Our starting design was a 66-residue minibinder, with two helices and long loops, set against a Streptomyces protein of the peptidase inhibitor I36 family. All the structures and outcomes here were computed rather than measured, and real binding may differ.

The target sequence: MLAAVVGLTTVGSPALAADGTSDTHCVTVIDGVKAGEKVSGVRSHTCFTGAGAAAQAKSAAPSAAAATELMIWSEHSSWGGVYDRIYGYDGNCDATGYAFNPSTWWSNNLSSFQVLSGCNKSYLSGPRGNGSFTGNVSYVGNTLNDAVTYIKVWNG

The starting binder: QDDSADDPSFTGEAAELRRQLLALERRIREARGDDDGDQQNFDQDPSDPDQRTYREVRDRFFALLR

The predicted pose of the binder on its target:
């Protein structure tokens, strides 16, 4: 019964199931890339929907003493659509930087992004190809759009 | 292609600034002969007055979002 399972999709990742709209803003906190590891873990992920979602996400963001804002991911080009504010718990973006695997939803929907707090270089890859970027990106390009499975950001 | 112009998550000044950014993006793409598809930045050439304006409007837009 696939329709009955729809309620299940709102349990684990409601932003993923509900966020076919541009009224969803999320906050994600990750760790740094540890020696010998390639991908950071996710500590938390919280989403807000509705008219005040952007303000709620900003208010729910970790303090600067606890975590560093690394990126803001956007569903549409030119920073439109659903937002996810990505925070690192292991200090400012340095040469080691942060790497992570986006959720399935973000892999299929990430189109633009901002970088912050020393993050000024990025490398994105997926099954159709890869790209390297400097600074904020208003569109990741057709090769990466719908297919980003790995993201690294650093200070270069 | 241009469905992001009516993004309902933006209201007031943020929506107005984003409409200005999209108009500048269209003008810069047309001047370059771009038609797709590739990754895009509109603020990298300080000698282009449209890209300078884009940077200024983008900075105001980001200030409202951040």
């Amino acid at each position: 019964m696939l329709a009955a399972v729809v309620g299940l999709t709102t349990v684990g990742s409601p932003a993923l199931a509900a966020d076919g709209t541009s009224d969803t803003h999320c906050v994600t906190v990750i760790d740094g890339v540890k020696a010998g590891e390639k991908v950071s873990g996710v500590r938390s992920h919280t989403c807000f929907t509705g008219a005040g979602a952007a303000a709620q996400a900003k208010s729910a963001a970790p303090s600067a003493a606890a975590a560093t804002e690394l990126m803001i991911w956007s569903e549409h080009s030119s920073w439109g659509g659903v937002y996810d504010r990505i925070y690192g718990y292991d200090g400012n973006c340095d040469a080691t930087g942060y790497a992570f695997n986006p959720s399935t939803w973000w892999s299929n929907n990430l189109s633009s992004f901002q970088v912050l707090s020393g993050c000024n270089k990025s490398y994105l890859s997926g099954p159709r190809g890869n790209g390297s970027f400097t600074g904020n990106v208003s569109y990741v390009g057709n090769t990466l759009n719908d297919a980003v499975t790995y993201i690294k950001v650093w200070n270069g | 292609q241009d469905d992001s112009a009516d993004d309902p998550s933006f209201t007031g000044e943020a929506a107005e600034l984003r409409r200005q950014l999209l108009a500048l993006e269209r003008r810069i793409r047309e001047a370059r002969g771009d038609d797709d598809g590739d990754q895009q930045n509109f603020d990298q050439d300080p000698s282009d007055p449209d890209q300078r304006t884009y940077r200024e409007v983008r900075d105001r837009f980001f200030a409202l979002l951040r």

The binder's second helix gathered Tyr54, Arg58, Phe61 and Phe62 around the target's Trp79. From the first helix, Arg18 hydrogen-bonded to the backbone of target Ser77 and Ser78, and Glu25 bonded to Ser78. The loop between the helices ran alongside the target from Phe133 to Asn142, partly backbone to backbone. Each round began from the best design so far, which I'll call the parent sequence, and only improvements were carried forward.

## Round 1: Gly37Ser

Gly37Ser, in the binder's central loop, left predicted binding about the same. Glycine had made a backbone hydrogen bond with target Asn142, whereas serine only brushed Gly141 and Asn142. That bond appeared dispensable, and the parent sequence stayed as it was.

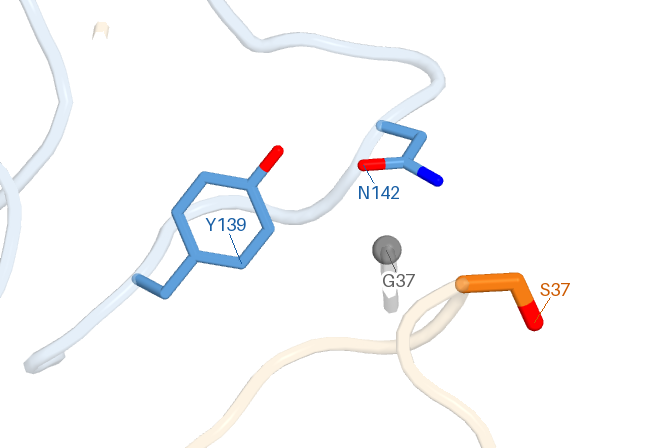
Gly37Ser near target Tyr139 and Asn142, with the old residue gray, the new one orange and the target's residues blue. Only one of the repeated predictions is pictured each time, with dashes for its possible hydrogen bonds; a bond that most other predictions lack is treated as absent in the text.

## Round 2: Glu25Leu

In the first helix, Glu25Leu was expected to reduce affinity. Leucine's side chain cannot replace glutamate's hydrogen bond to target Ser78. That may have been the cause, though the variant could not be placed reliably on the target.

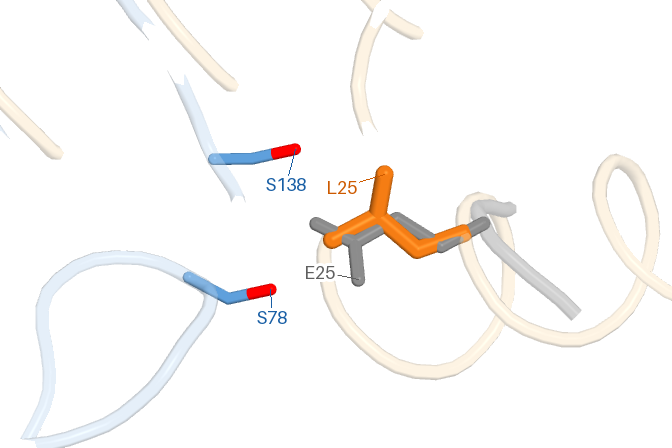
Glu25Leu laid onto the earlier pose, beside target Ser78 and Ser138.

## Round 3: Leu65Met

Leu65Met, at the end of the second helix, came out ahead in the prediction and entered the parent sequence. Like leucine, methionine rested against target Tyr83 and bonded through its backbone to Arg85. Elsewhere, binder Asp3 gained a hydrogen bond to target Ser77. A more flexible side chain may have fitted better, but the unchanged local contacts did not explain the gain.

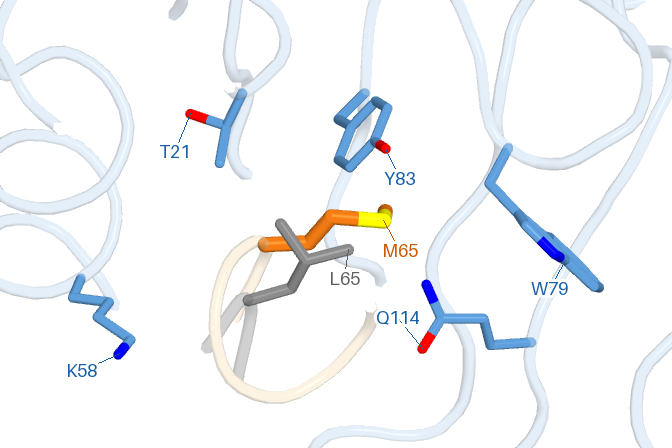
Leu65Met with target Lys58, Trp79, Tyr83 and Gln114.

## Round 4: Tyr54Asp

With Tyr54Asp, the modelled interaction got much weaker. In this parent sequence the tyrosine only grazed target Trp79 and Ser138, and aspartate made no lasting contact. Binder Glu25 traded target Ser78 for Ser138, while bonds to target Ser77 and Asn142 disappeared. The ring may therefore have helped organize the surrounding interface.

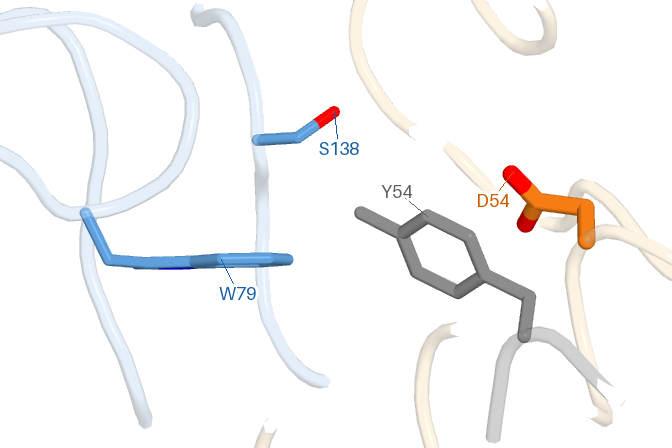
Tyr54Asp beside target Trp79 and Ser138.

## Round 5: Arg66Ala

At the binder's C-terminus, Arg66Ala was predicted to diminish binding. Arginine had lain against target Ile72 and Leu116, hydrogen-bonded to Gln114, and bonded through its backbone to Lys58. Alanine merely skimmed Lys58 and Arg85, and binder Met65 lost its bond to target Arg85. Arginine's long stem and polar tip probably both contributed.

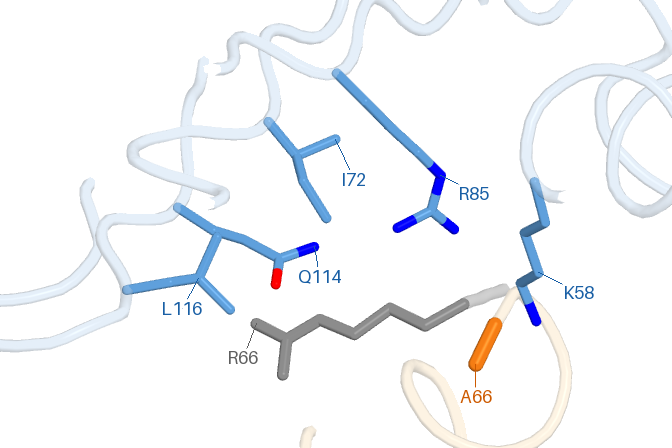
Arg66Ala among target Lys58, Ile72, Arg85, Gln114 and Leu116.

## Round 6: Gln1Met and Phe10Tyr

Together, Gln1Met and Phe10Tyr in the binder's N-terminal loop came out behind in the prediction. Methionine settled against target Ser77, replacing glutamine's faint contacts. Tyrosine exchanged phenylalanine's packing against target Gly20 and Gly80 for a hydrogen bond to the Trp79 backbone. Binder Arg66 also lost contact with target Ile72. Neither mutation could be blamed alone.

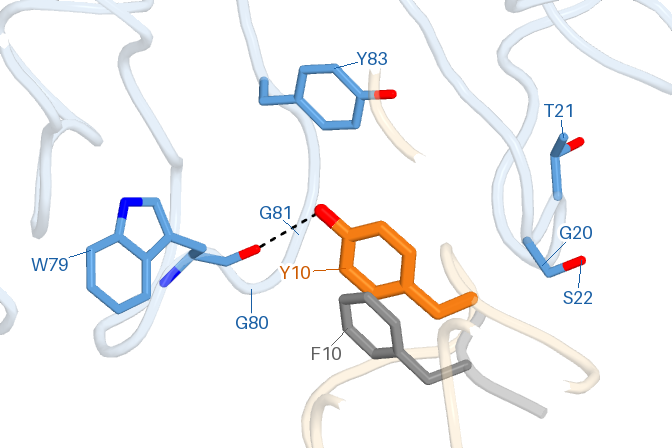
Phe10Tyr near target Gly20, Trp79, Gly80 and Gly81.

## Round 7: Gln1Ser

Gln1Ser was expected to enhance affinity, and it joined the parent sequence. Glutamine had hovered at target Ser111, Asn145 and Asp146. Serine formed backbone-to-backbone hydrogen bonds with target Glu75 and Asn109, and its backbone also bonded to Ser111. Since these all used the main chain, the smaller side chain perhaps just let the terminus come closer.

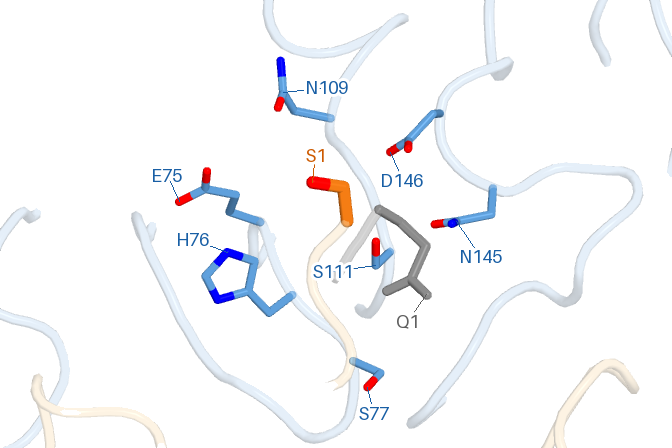
Gln1Ser with target Glu75, Asn109, Ser111, Asn145 and Asp146.

## Round 8: Ser9His and Phe62Ser

Pairing Ser9His with Phe62Ser was predicted to diminish binding sharply, and the variant's placement was uncertain. Binder Ser9 had only lightly met the target around Ser22, while Phe62 had nestled against target Trp79, Gln114 and Asn136. Losing that ring was a plausible cause, but this round could not separate the mutations.

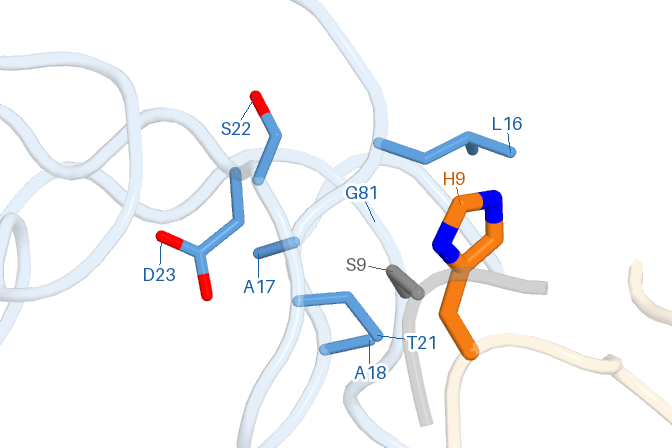
Ser9His near target Thr21, Ser22, Asp23 and Gly81.

## Round 9: Phe62Leu

The modelled interaction got weaker with Phe62Leu. Leucine still reached target Trp79, Gln114 and Asn136, but the binder's central loop changed: Gln39 left target Phe133 and Val140, and Asp38 replaced Gly37 in bonding to target Asn142. A branched side chain may have seated the helix differently from a flat ring.

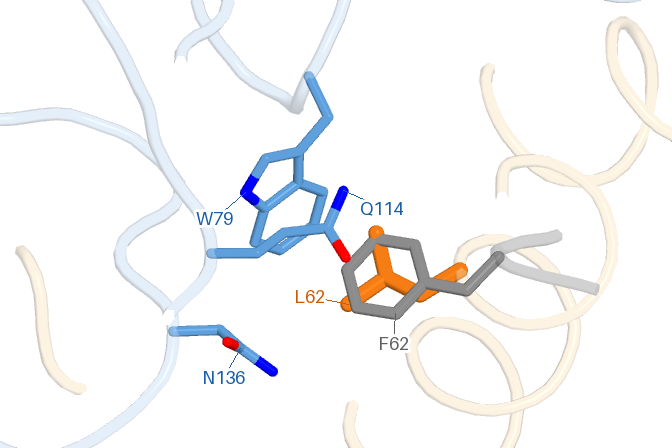
Phe62Leu against target Trp79, Gln114 and Asn136.

## Round 10: Asp36Ser and Phe42Trp

In the central loop, Asp36Ser with Phe42Trp was expected to reduce affinity. Position 36 lost its slight contact with target Tyr139, and tryptophan hydrogen-bonded to target Ser138 where phenylalanine had packed. Meanwhile, binder Gln40 lost its backbone bonding to that serine. The larger ring may have displaced the loop, though it was never tested alone.

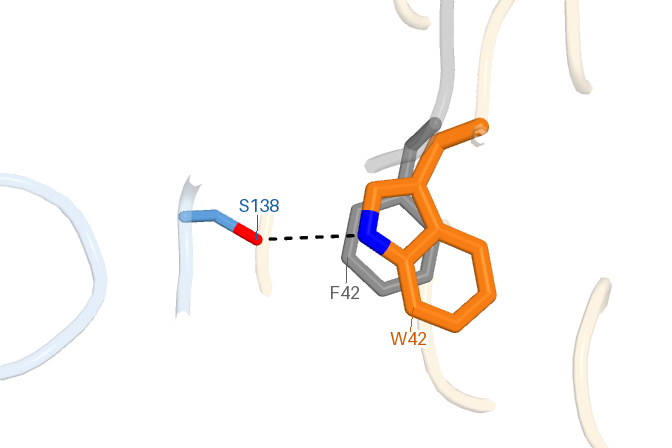
Phe42Trp beside target Ser138.

## Round 11: Ser9Gln and Leu22Lys

Ser9Gln with Leu22Lys was predicted to boost binding, and both passed into the parent sequence. Where serine had scarcely reached, glutamine lay against target Ser22 and Asp23 and hydrogen-bonded to His25 and to the backbones of Ser22 and Gly81. On the first helix, lysine leaned on target Ser78, which leucine had only grazed. Longer polar side chains seemed to suit these polar patches, although the credit belonged to the pair.

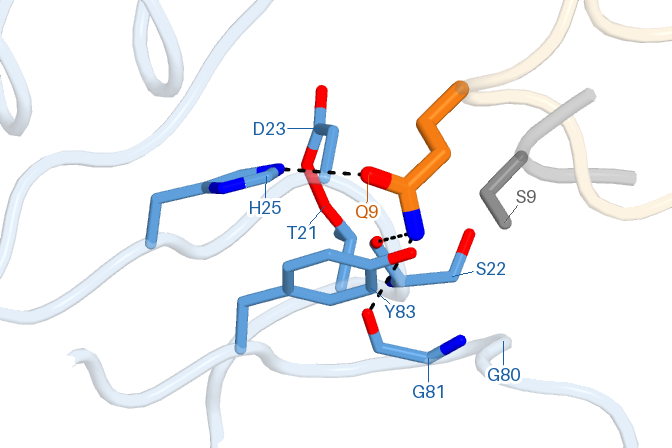
Ser9Gln among target Ser22, Asp23, His25 and Gly81.

## Round 12: Tyr54Leu

Tyr54Leu came out far behind in the prediction. Tyrosine had been resting on target Trp79, and leucine held no consistent contact. Binder Gln9 and Glu25 lost their bonds to target Ser22 and Ser78, respectively. With aspartate and leucine both faring badly, this position probably needed the ring's reach and shape.

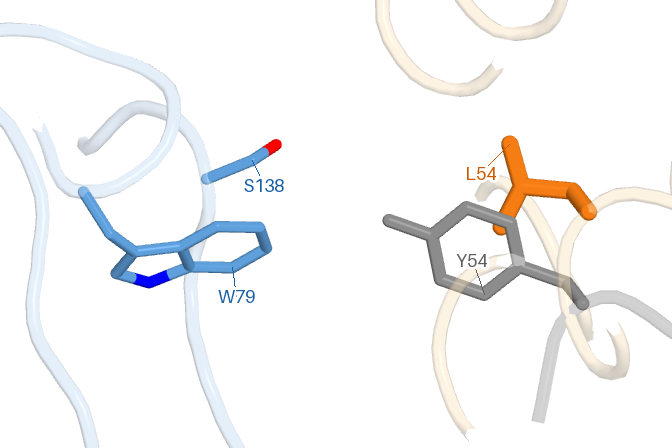
Tyr54Leu near target Trp79 and Ser138.

## Round 13: Phe62Tyr

Phe62Tyr was expected to reduce affinity greatly. The ring kept target Trp79 but lost Gln114 and Asn136, and the binder moved. New bonds to target Asn142 and Thr143 came with the loss of others, including those to Ser22 and Ser78. The site apparently could not accommodate the added hydroxyl in the original arrangement.

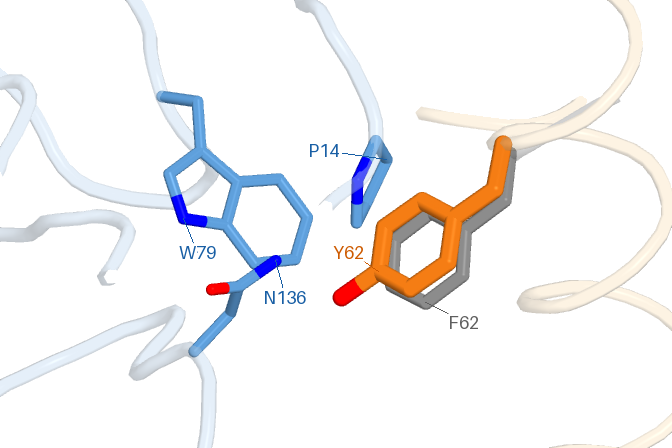
Phe62Tyr with target Pro14, Trp79 and Asn136, the old binder laid onto the new pose.

## Round 14: Leu21Arg

On the first helix, Leu21Arg made the modelled interaction far weaker. Leucine had sat against target Trp79, and no dependable arrangement emerged for the variant. My inference is that a long, charged side chain disrupted the largely hydrophobic cluster around that tryptophan.

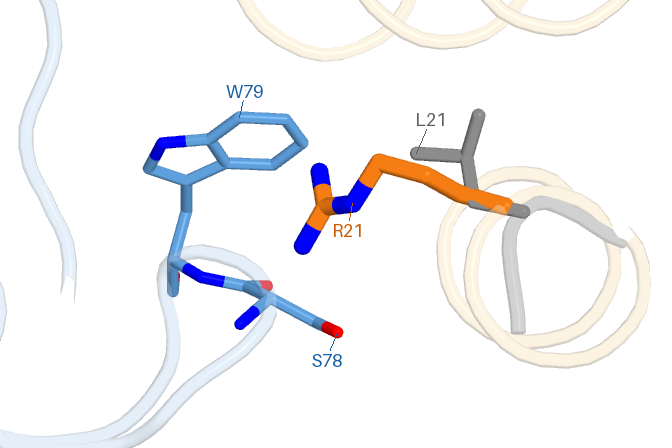
Leu21Arg laid onto the earlier pose, beside target Ser78 and Trp79.

## Round 15: Leu64Val

Leu64Val was predicted to diminish binding. Neither residue touched the target consistently, yet binder Met65 lost its bond to target Arg85, and binder Gln9 its bonds to target Ser22 and His25. The effect looked indirect. Valine branches close to the backbone and suits helices less well, so it may have unsettled the end of the second helix.

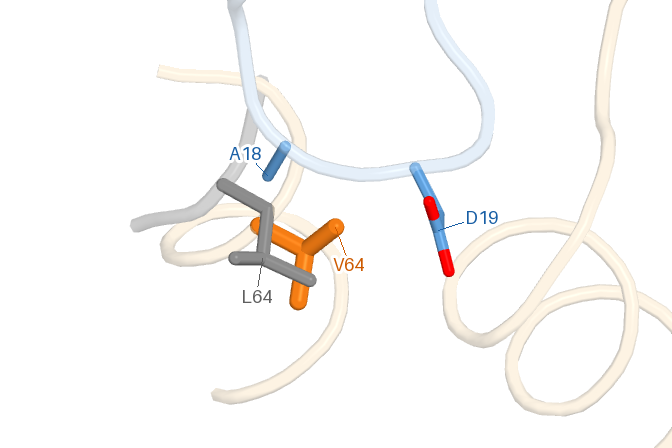
Leu64Val with target Ala18 and Asp19.

## Round 16: Phe62Leu

Phe62Leu, now tried on the parent sequence carrying Gln9 and Lys22, again came out behind in the prediction. Leucine kept phenylalanine's partners, but binder Gln40 lost its backbone pairing with target Ser138 and Tyr139, and binder Asn41 its bond to target Thr134. Both times, this change in the helix cost contacts in the central loop.

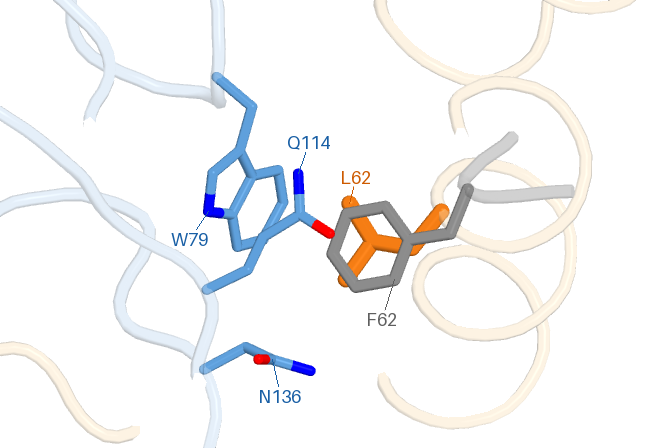
Phe62Leu beside target Trp79, Gln114 and Asn136.

## Round 17: Phe62Asp

With Phe62Asp, the modelled interaction weakened drastically. Aspartate gave up target Trp79 and Gln114 and hardly reached Asn136. The binder slid into a different position, losing its bonds from Glu25 to target Ser78 and from Gly37 to target Asn142. A short, charged side chain presumably could not replace the ring's broad nonpolar face.

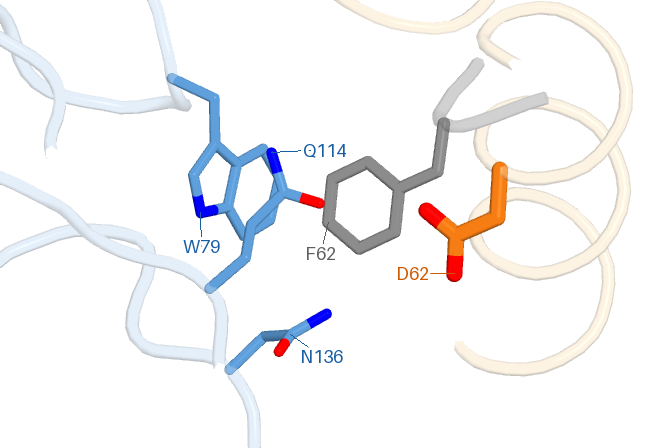
Phe62Asp near target Trp79, Gln114 and Asn136.

## Round 18: Asp36Pro and Gln39Ala

Asp36Pro with Gln39Ala left expected affinity essentially unchanged, and neither was kept. Proline brushed target Tyr139 as aspartate had, and alanine preserved glutamine's packing against target Phe133 and Val140. That packing seemed to need only the part of the residue nearest the backbone.

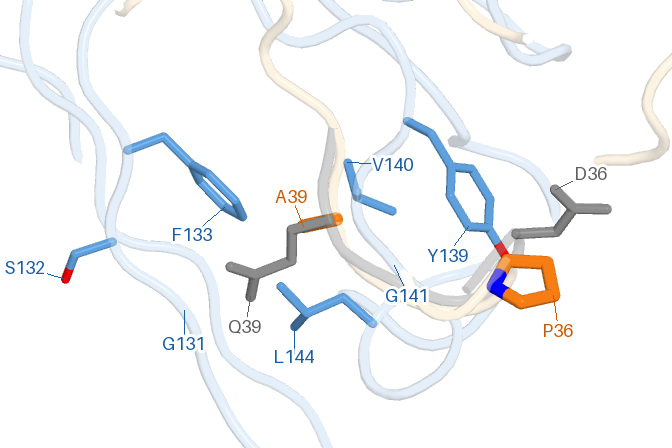
Gln39Ala and Asp36Pro with target Phe133, Tyr139 and Val140.

## Round 19: Phe61Tyr

In the second helix, Phe61Tyr was expected to reduce affinity. Phenylalanine had lain against target Trp79, whereas tyrosine contacted and hydrogen-bonded to target Glu75. The binder repositioned, and its Asp7 and Gln9 lost bonds to target Gly81 and Ser22, respectively. The new hydrogen bond apparently did not repay those losses.

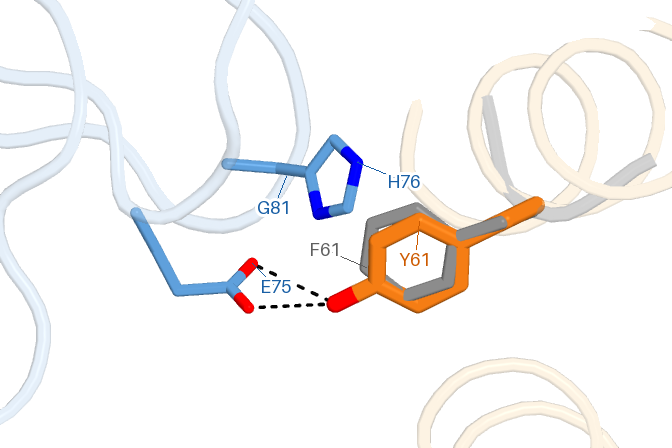
Phe61Tyr near target Glu75, His76 and Gly81, the old binder laid onto the new pose.

## The resulting design

The best design carried Gln1Ser, Ser9Gln, Leu22Lys and Leu65Met. It came out far ahead of the start in the prediction, with a confidently modelled interface.

Its sequence: SDDSADDPQFTGEAAELRRQLKALERRIREARGDDDGDQQNFDQDPSDPDQRTYREVRDRFFALMR

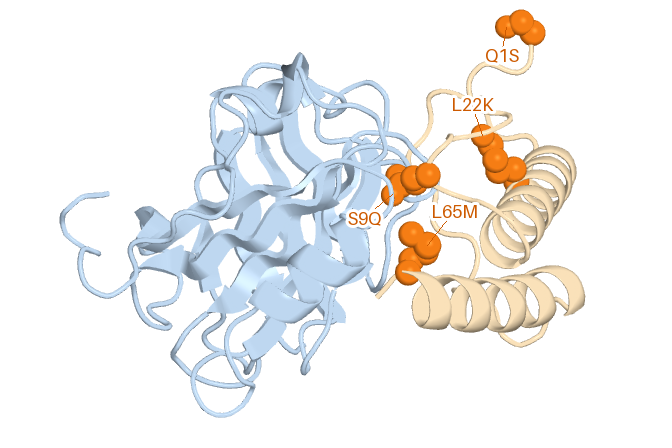
The whole final complex, with the target pale blue, the binder pale orange and the side chains that differ from the start as orange spheres.

So what did this target want from a binder? Above all, the predictions favored a largely hydrophobic cradle for its Trp79, built from binder Leu21, Tyr54, Arg58, Phe61 and Phe62. They preferred leucine to a charged residue at 21, an aromatic ring at 54, and plain phenylalanine at 61 and 62.

Around that cradle, they favored polar side chains with reach: binder Glu25 for target Ser78, binder Arg66 for target Gln114 and its hydrophobic neighbors, and, as a pair, binder Gln9 and Lys22 for the patches around target Ser22 and Ser78. Methionine was preferred at binder position 65 and serine at position 1, although the serine's bonds were not among the final design's main contacts. In the central loop, binder Gln40 paired its backbone with target Ser138 and Tyr139, while binder positions 36, 37 and 39 tolerated some change.

The predictions argued against putting charge into the cradle, shrinking its rings or adding hydroxyls to its phenylalanines. They also disfavored trimming binder Arg66 or placing valine at 64, where even a residue with little direct contact mattered to the modelled binding.